Biochemist: How does an antibody grip a surface where exposed leucine, methionine and phenylalanine lie among aspartates and arginines? That is the problem at this site on an ArsR family transcriptional regulator from Salipiger.

The target sequence is: MSYAEELREHARIAILRLLDDAPRYTSNVSMMTDLLRAYGIGYTRDQVTGEVHWLREQGLVTTEDHVGFLVVTATVRGLEVAQGVITYPGVQRPRPRG

The starting Fv is: VH: EVQLQESGPGLVKPSETLSLTCTVSGDSINNSLWNWIRQPPGRALEWMGYIFSSRLTNYSLSLRSRITISRDTSKNQYSLRLSSVTAADTAMYYCALTDVLRQIFSYWGQGTTVTVSS VL: DIVLTQSPSSLSASVGDRVTITCRASESVNDGGNELLHWFQQKPGKAPKLLIYLASTLESGVPSRFSGSGSGTDFTLTISSLQPEDFATYYCQQHVSFPYTFGQGTKLEIK

Structural biologist: Every structure and binding effect here is computed rather than measured. Numbering runs sequentially along each chain. HC and LC mark the antibody's heavy and light chain residues, and unmarked residues are the target's. Initially, HC CDR2 covers Leu18, Leu35 and Ala38, HC CDR3 lies along Thr26 to Met31, and the LC reaches Asp34, Arg45 and Phe69. Each variant is compared with the template, the leading design at that point.

Biochemist: What happens with valine in place of HC Ser53 and leucine in place of HC Gln103?

Structural biologist: Predicted binding is essentially unchanged, so the template stays. HC Val53 still meets Asp21 and adds Pro23, while HC Leu103 keeps Met31 and trades Ser30 for Asn28 and Phe69. HC Leu101 loses its packing with Thr26 and Ser27, so gains and losses may cancel.

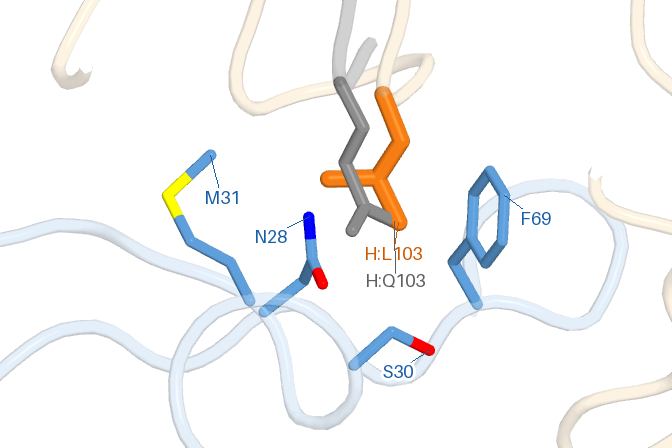
Leucine (orange) in place of HC Gln103 (gray), with target residues Asn28, Ser30, Met31 and Phe69 in blue. Here and below, any dashes link polar atoms that lie close in one sampled model; the description keeps to bonds found in a majority of the models.

Biochemist: And lysine in place of HC Asn58?

Structural biologist: That is predicted to diminish binding sharply, and it is dropped. The asparagine rests against Ala38, where a long, charged side chain may fit poorly. The variant cannot be placed reliably on the target, so that remains a guess.

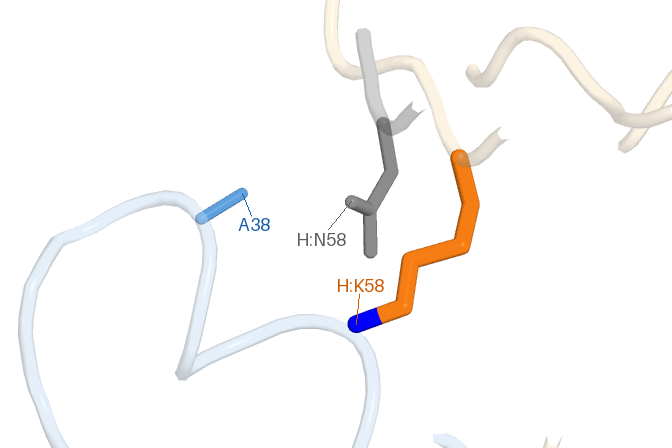
Lysine in place of HC Asn58, near Ala38.

Biochemist: What about lysine in place of HC Gln103?

Structural biologist: This variant is predicted to bind more tightly and becomes the template. Like glutamine, lysine lies against Ser30 and Met31, but it adds a hydrogen bond to Ser30 and a salt bridge with Asp34. A flexible hydrocarbon stem with a positive tip seems well suited to a methionine beside an acid.

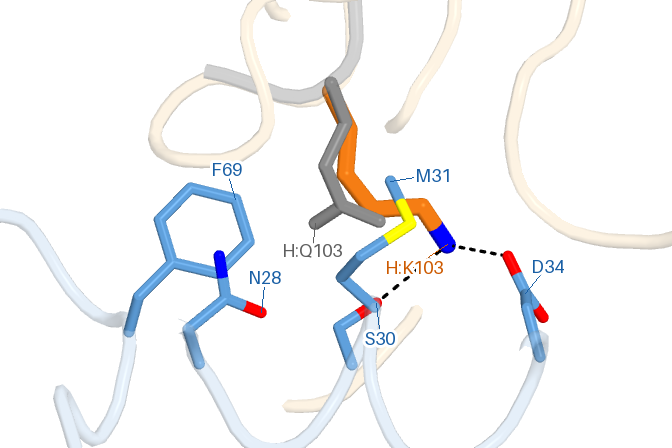
Lysine in place of HC Gln103, with Asn28, Ser30, Met31, Asp34 and Phe69.

Biochemist: How about isoleucine in place of HC Val100, with alanine in place of LC Gly32?

Structural biologist: Predicted binding holds level, and neither is kept. HC Ile100 retains the Met31 contact and the backbone hydrogen bond to Asn28 while reaching Ala22 and Pro23. LC Ala32 settles against Arg45, which glycine only grazes. The added contact brings no evident benefit.

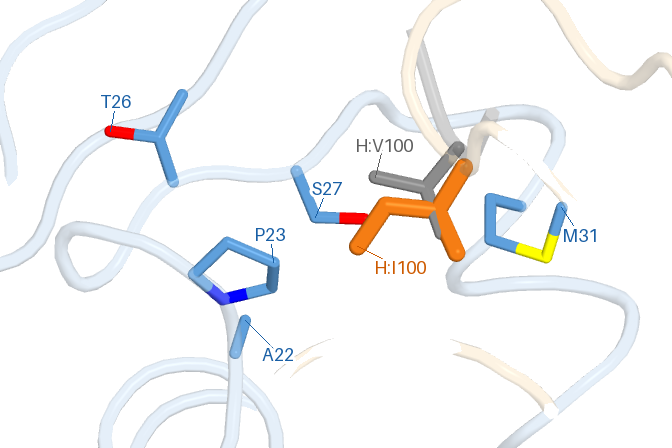
Isoleucine in place of HC Val100, with Ala22, Pro23, Thr26, Ser27 and Met31.

Biochemist: Suppose we have leucine in place of HC Asn31 and arginine in place of LC Gly32?

Structural biologist: Again, little change in binding is predicted, and the template stands. HC Leu31 only brushes Pro23, remaining as peripheral as the asparagine. LC Arg32 hydrogen-bonds to Thr49 and lies against Arg45, whose like charge may offset that gain.

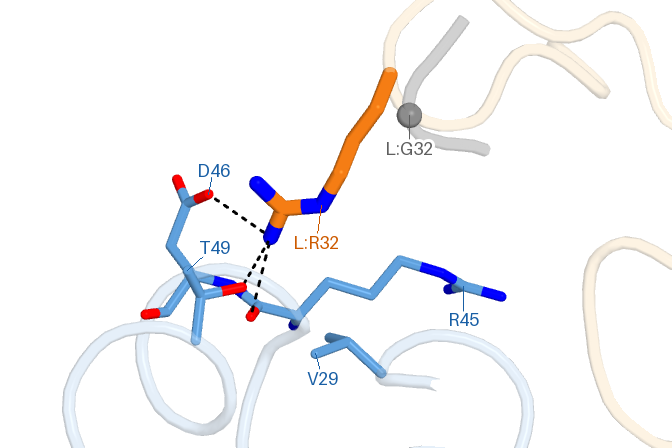
Arginine in place of LC Gly32, with Val29, Arg45, Asp46 and Thr49.

Biochemist: What of histidine in place of HC Phe52 and glutamate in place of HC Leu56?

Structural biologist: The pair is predicted to bind much more weakly and is discarded. HC Phe52 covers Leu18, Asp21 and Ala22, whereas histidine meets only Leu35. HC Leu56 spans Leu35, Ala38 and Tyr39, and glutamate keeps only Tyr39. Polar groups probably serve this largely hydrophobic patch poorly, though the blame cannot be divided between them.

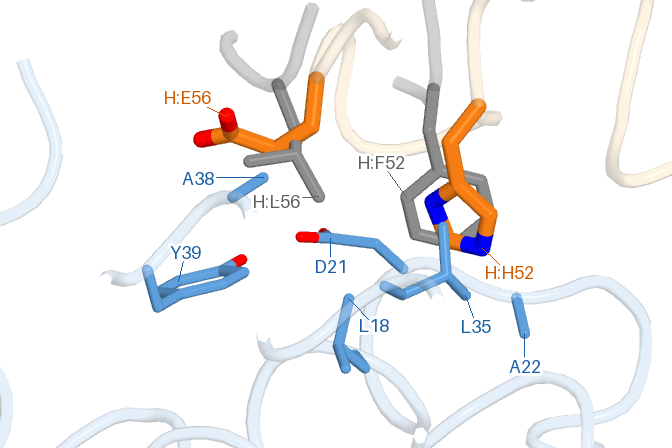
Histidine in place of HC Phe52 and glutamate in place of HC Leu56, with Leu18, Asp21, Ala22, Leu35, Ala38 and Tyr39.

Biochemist: And lysine in place of HC Arg55?

Structural biologist: It makes no real difference to predicted binding and is not adopted. The arginine sits near the positive charges of Arg17 and Arg97. Lysine lies farther from Arg17 but still touches Arg97, so some repulsion presumably persists.

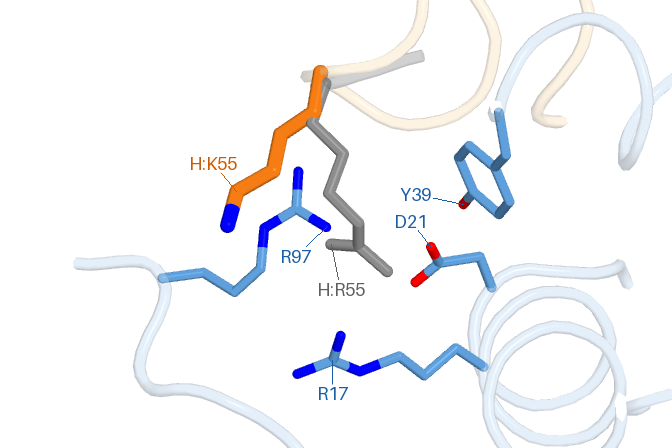
Lysine in place of HC Arg55, with Arg17, Asp21, Tyr39 and Arg97.

Biochemist: What follows from alanine in place of HC Leu101 and isoleucine in place of HC Lys103?

Structural biologist: Together they are predicted to diminish binding severely, so both are rejected. No dependable arrangement emerges for the complex. Alanine may be too short to replace leucine against Ser27, and isoleucine cannot form the salt bridge with Asp34. Still, the earlier variant with leucine at HC 103 holds level, so hydrophobicity there is unlikely to be the whole explanation.

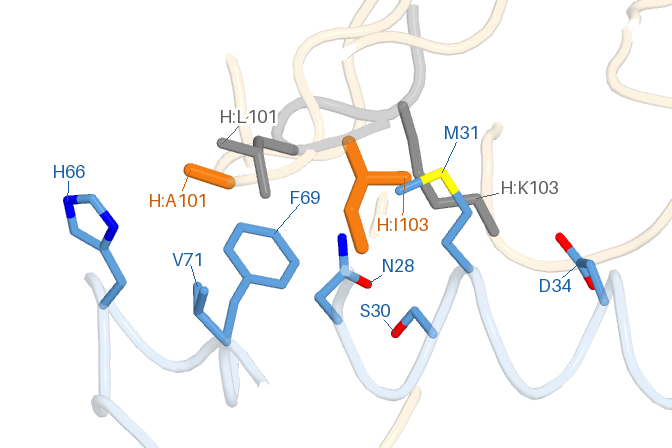
Alanine in place of HC Leu101 and isoleucine in place of HC Lys103, with Asn28, Ser30, Met31, Asp34, Phe69 and Val71.

Biochemist: How about arginine in place of HC Asn31, with aspartate in place of LC Val96?

Structural biologist: These are predicted to boost binding, and both enter the template. Where asparagine skims the target loop, HC Arg31 lies along Asp21, Ala22, Pro23 and Tyr25, hydrogen-bonding to Tyr25 and the Asp20 backbone. LC 96 hardly meets Asp34 before or after. The arginine, with its reach and hydrogen-bond donors, is the likelier contributor, but it is not tested alone.

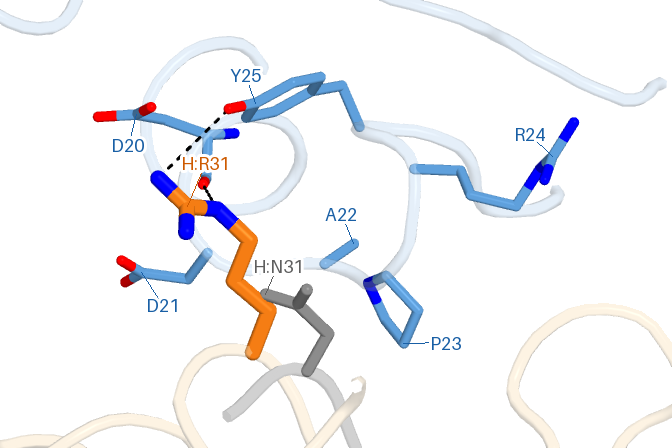
Arginine in place of HC Asn31, with Asp20, Asp21, Ala22, Pro23, Arg24 and Tyr25.

Biochemist: What about aspartate in place of HC Ser53 and asparagine in place of LC Asp31?

Structural biologist: Far weaker binding is predicted, and the template is retained. At HC 53, a hydrogen bond to Asp21 gives way to neighboring negative charges. LC Asn31 hydrogen-bonds to Ser30 and Arg45 but lacks the aspartate's salt bridge with Arg45. Either electrostatic change could be costly.

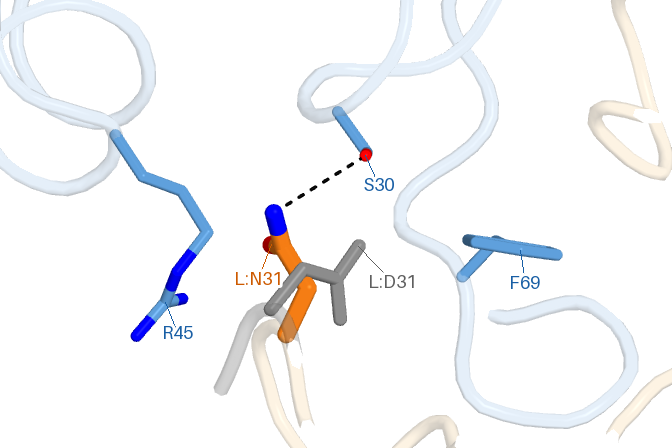
Asparagine in place of LC Asp31, with Ser30, Arg45 and Phe69.

Biochemist: And leucine in place of HC Tyr50, with lysine in place of HC Val100?

Structural biologist: This variant is predicted to bind far more weakly and is set aside. In the template, HC Tyr50 contacts Leu35, and HC Val100 sits against Ser27 and Met31. Losing the ring or burying a charge by Met31 could hurt, but the variant's position is too uncertain to tell.

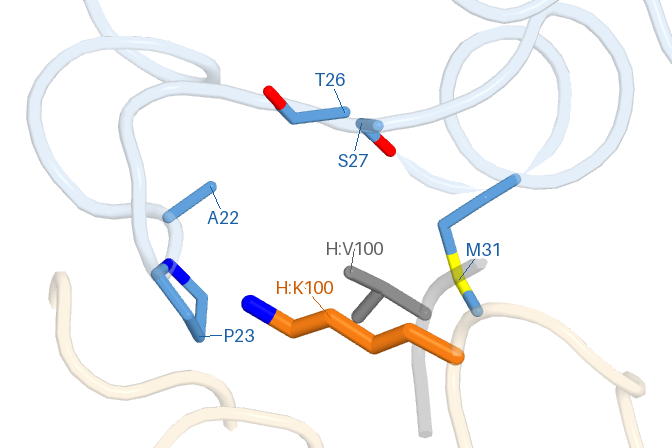
Lysine in place of HC Val100, with Ala22, Pro23, Thr26, Ser27 and Met31.

Biochemist: What happens with lysine in place of HC Arg31 and glutamine in place of HC Ser53?

Structural biologist: They are predicted to diminish binding, so neither is kept. HC Lys31 still lies along Asp21 to Pro23 but loses the hydrogen bonds to Asp20 and Tyr25. HC Gln53 touches Asp21 without serine's hydrogen bond. Positive charge alone may not replace arginine's guanidinium group, although the second mutation clouds that inference.

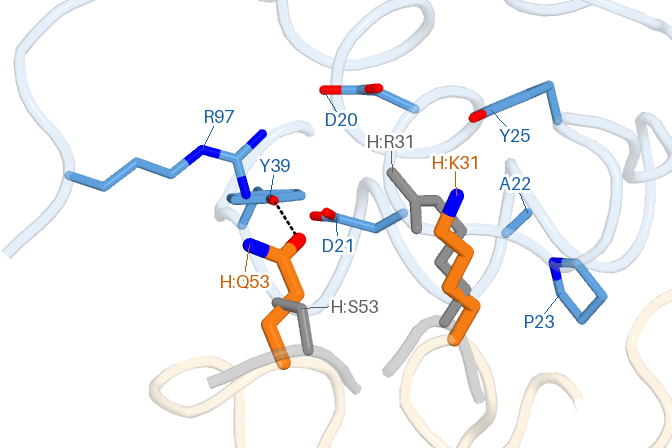
Lysine in place of HC Arg31 and glutamine in place of HC Ser53, with Asp20, Asp21, Ala22, Pro23 and Tyr25.

Biochemist: And leucine in place of LC Asp31?

Structural biologist: On its own, that is predicted to diminish binding greatly, and the aspartate stays. Leucine contacts Ser30, Arg45 and Phe69 but gives up the hydrogen bonds and the Arg45 salt bridge. Together with the asparagine variant, this suggests that the position needs a negative charge.

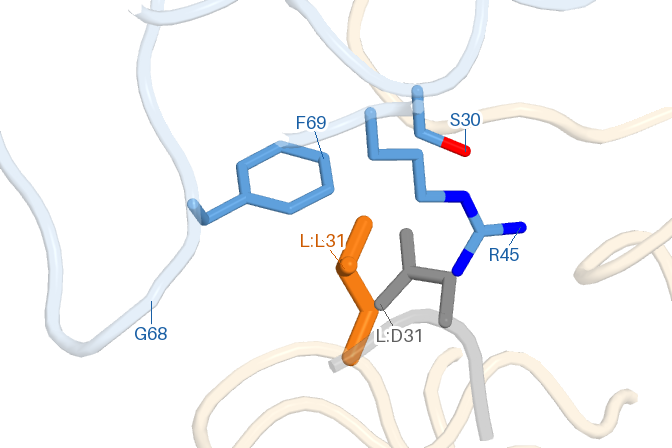
Leucine in place of LC Asp31, with Ser30, Arg45, Gly68 and Phe69.

Biochemist: What about glycine in place of HC Ser53 and arginine in place of HC Ser54?

Structural biologist: Tighter binding is predicted, making this the new template. The mutated residues explain little directly: glycine loses the hydrogen bond to Asp21, and arginine only grazes that residue, where HC Ser54 has no steady contact. However, HC Ser32 gains a main-chain hydrogen bond with Asp21 and contact with Pro23, and HC Leu33 meets Met31. Glycine may let the loops settle closer, or arginine may suit the acidic surroundings.

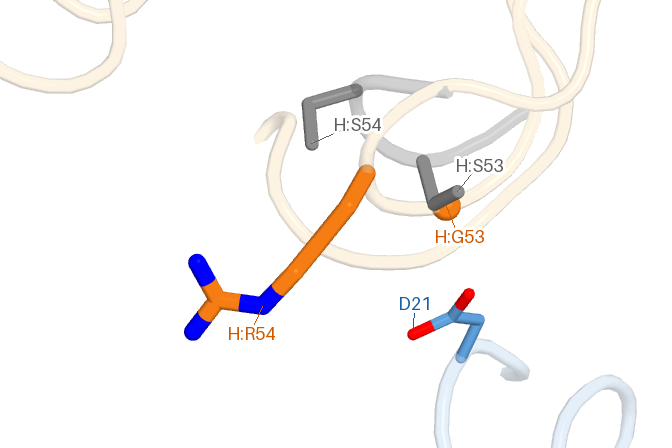
Glycine in place of HC Ser53 and arginine in place of HC Ser54, near Asp21.

Biochemist: And arginine in place of HC Ser32?

Structural biologist: Binding is predicted to stay about the same, so serine remains. Arginine keeps the Pro23 contact but loses the main-chain bond with Asp21, and HC Leu33 leaves Met31. A new salt bridge between HC Arg54 and Asp20 may compensate.

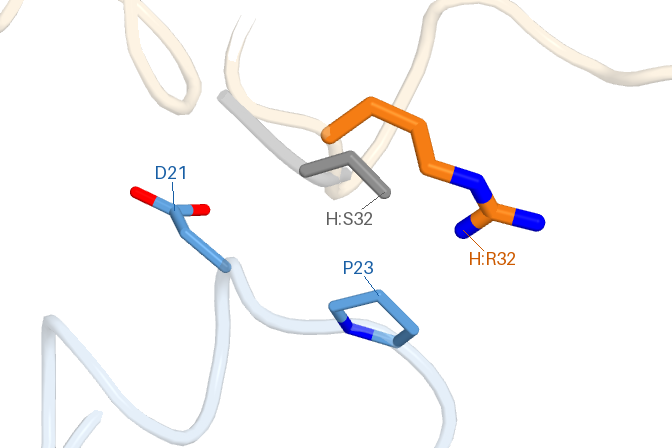
Arginine in place of HC Ser32, with Asp21 and Pro23.

Biochemist: How about asparagine in place of HC Arg31 and serine in place of HC Arg54?

Structural biologist: Restoring these starting residues is predicted to diminish binding, so both arginines stay. In this template, HC Arg31 forms a salt bridge with Asp20 as well as its hydrogen bonds, and asparagine loses all of these. HC 54 scarcely reaches Asp21 either way, which points to HC 31 without isolating it.

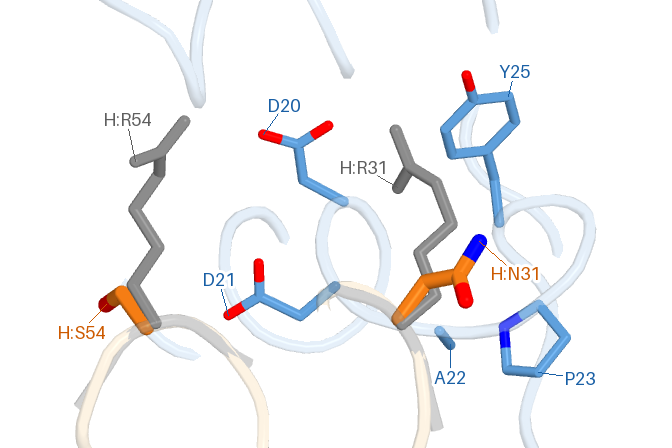
Asparagine in place of HC Arg31 and serine in place of HC Arg54, with Asp20, Asp21, Ala22, Pro23 and Tyr25.

Biochemist: What of arginine in place of HC Ser32, together with arginine in place of LC Leu54?

Structural biologist: The combination is predicted to bind more weakly and is not kept. HC Arg32 makes only glancing contact with Asp21 and Pro23, and LC Arg54 loses leucine's snug fit against Phe69. Since the HC mutation alone changes little, the LC mutation probably causes the decline, at least in this pairing.

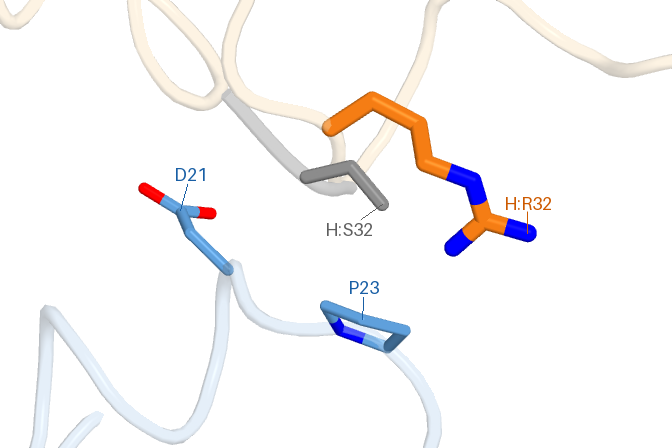
Arginine in place of HC Ser32, shown with Asp21 and Pro23.

Biochemist: Which design comes out best overall?

Structural biologist: The template carrying HC Arg31, HC Gly53, HC Arg54, HC Lys103 and LC Asp96. It is predicted to bind far more tightly than the starting Fv, with a confidently modelled interface.

Its sequence is: VH: EVQLQESGPGLVKPSETLSLTCTVSGDSINRSLWNWIRQPPGRALEWMGYIFGRRLTNYSLSLRSRITISRDTSKNQYSLRLSSVTAADTAMYYCALTDVLRKIFSYWGQGTTVTVSS VL: DIVLTQSPSSLSASVGDRVTITCRASESVNDGGNELLHWFQQKPGKAPKLLIYLASTLESGVPSRFSGSGSGTDFTLTISSLQPEDFATYYCQQHDSFPYTFGQGTKLEIK

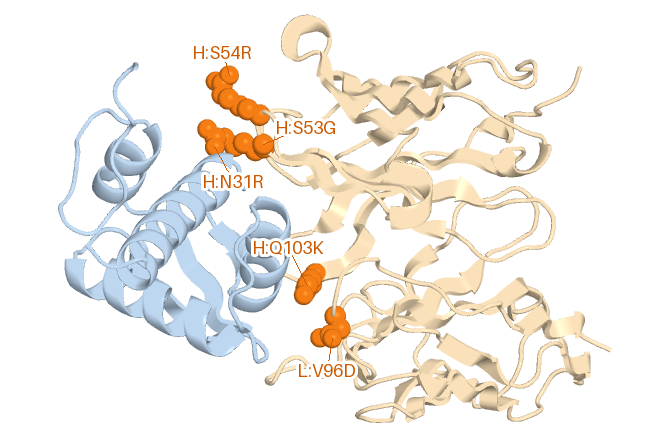
The final complex, with the target pale blue, the antibody pale orange and side chains that differ from the start as orange spheres.

Biochemist: So what does this target want from a binder?

Structural biologist: The predictions favor hydrophobic cover with well-placed complementary charges. Single mutations give the clearest support to lysine at HC 103, facing Ser30 and Asp34, and aspartate at LC 31, facing Ser30 and Arg45. Paired mutations support arginine at HC 31 for Asp20 and Tyr25, and glycine at HC 53 alongside arginine at HC 54.

They also favor keeping aromatic or aliphatic side chains at HC 50, 52 and 56 over the patch around Leu35, at HC 100 and 101 where the backbone bonds to Asn28, and at LC 54 against Phe69. They argue against lysine at HC 58, losing the acid at LC 31 and, less certainly, an acid facing Asp21 or charges on the hydrophobic patches. Extra contact alone seems to offer little unless its chemistry matches the target.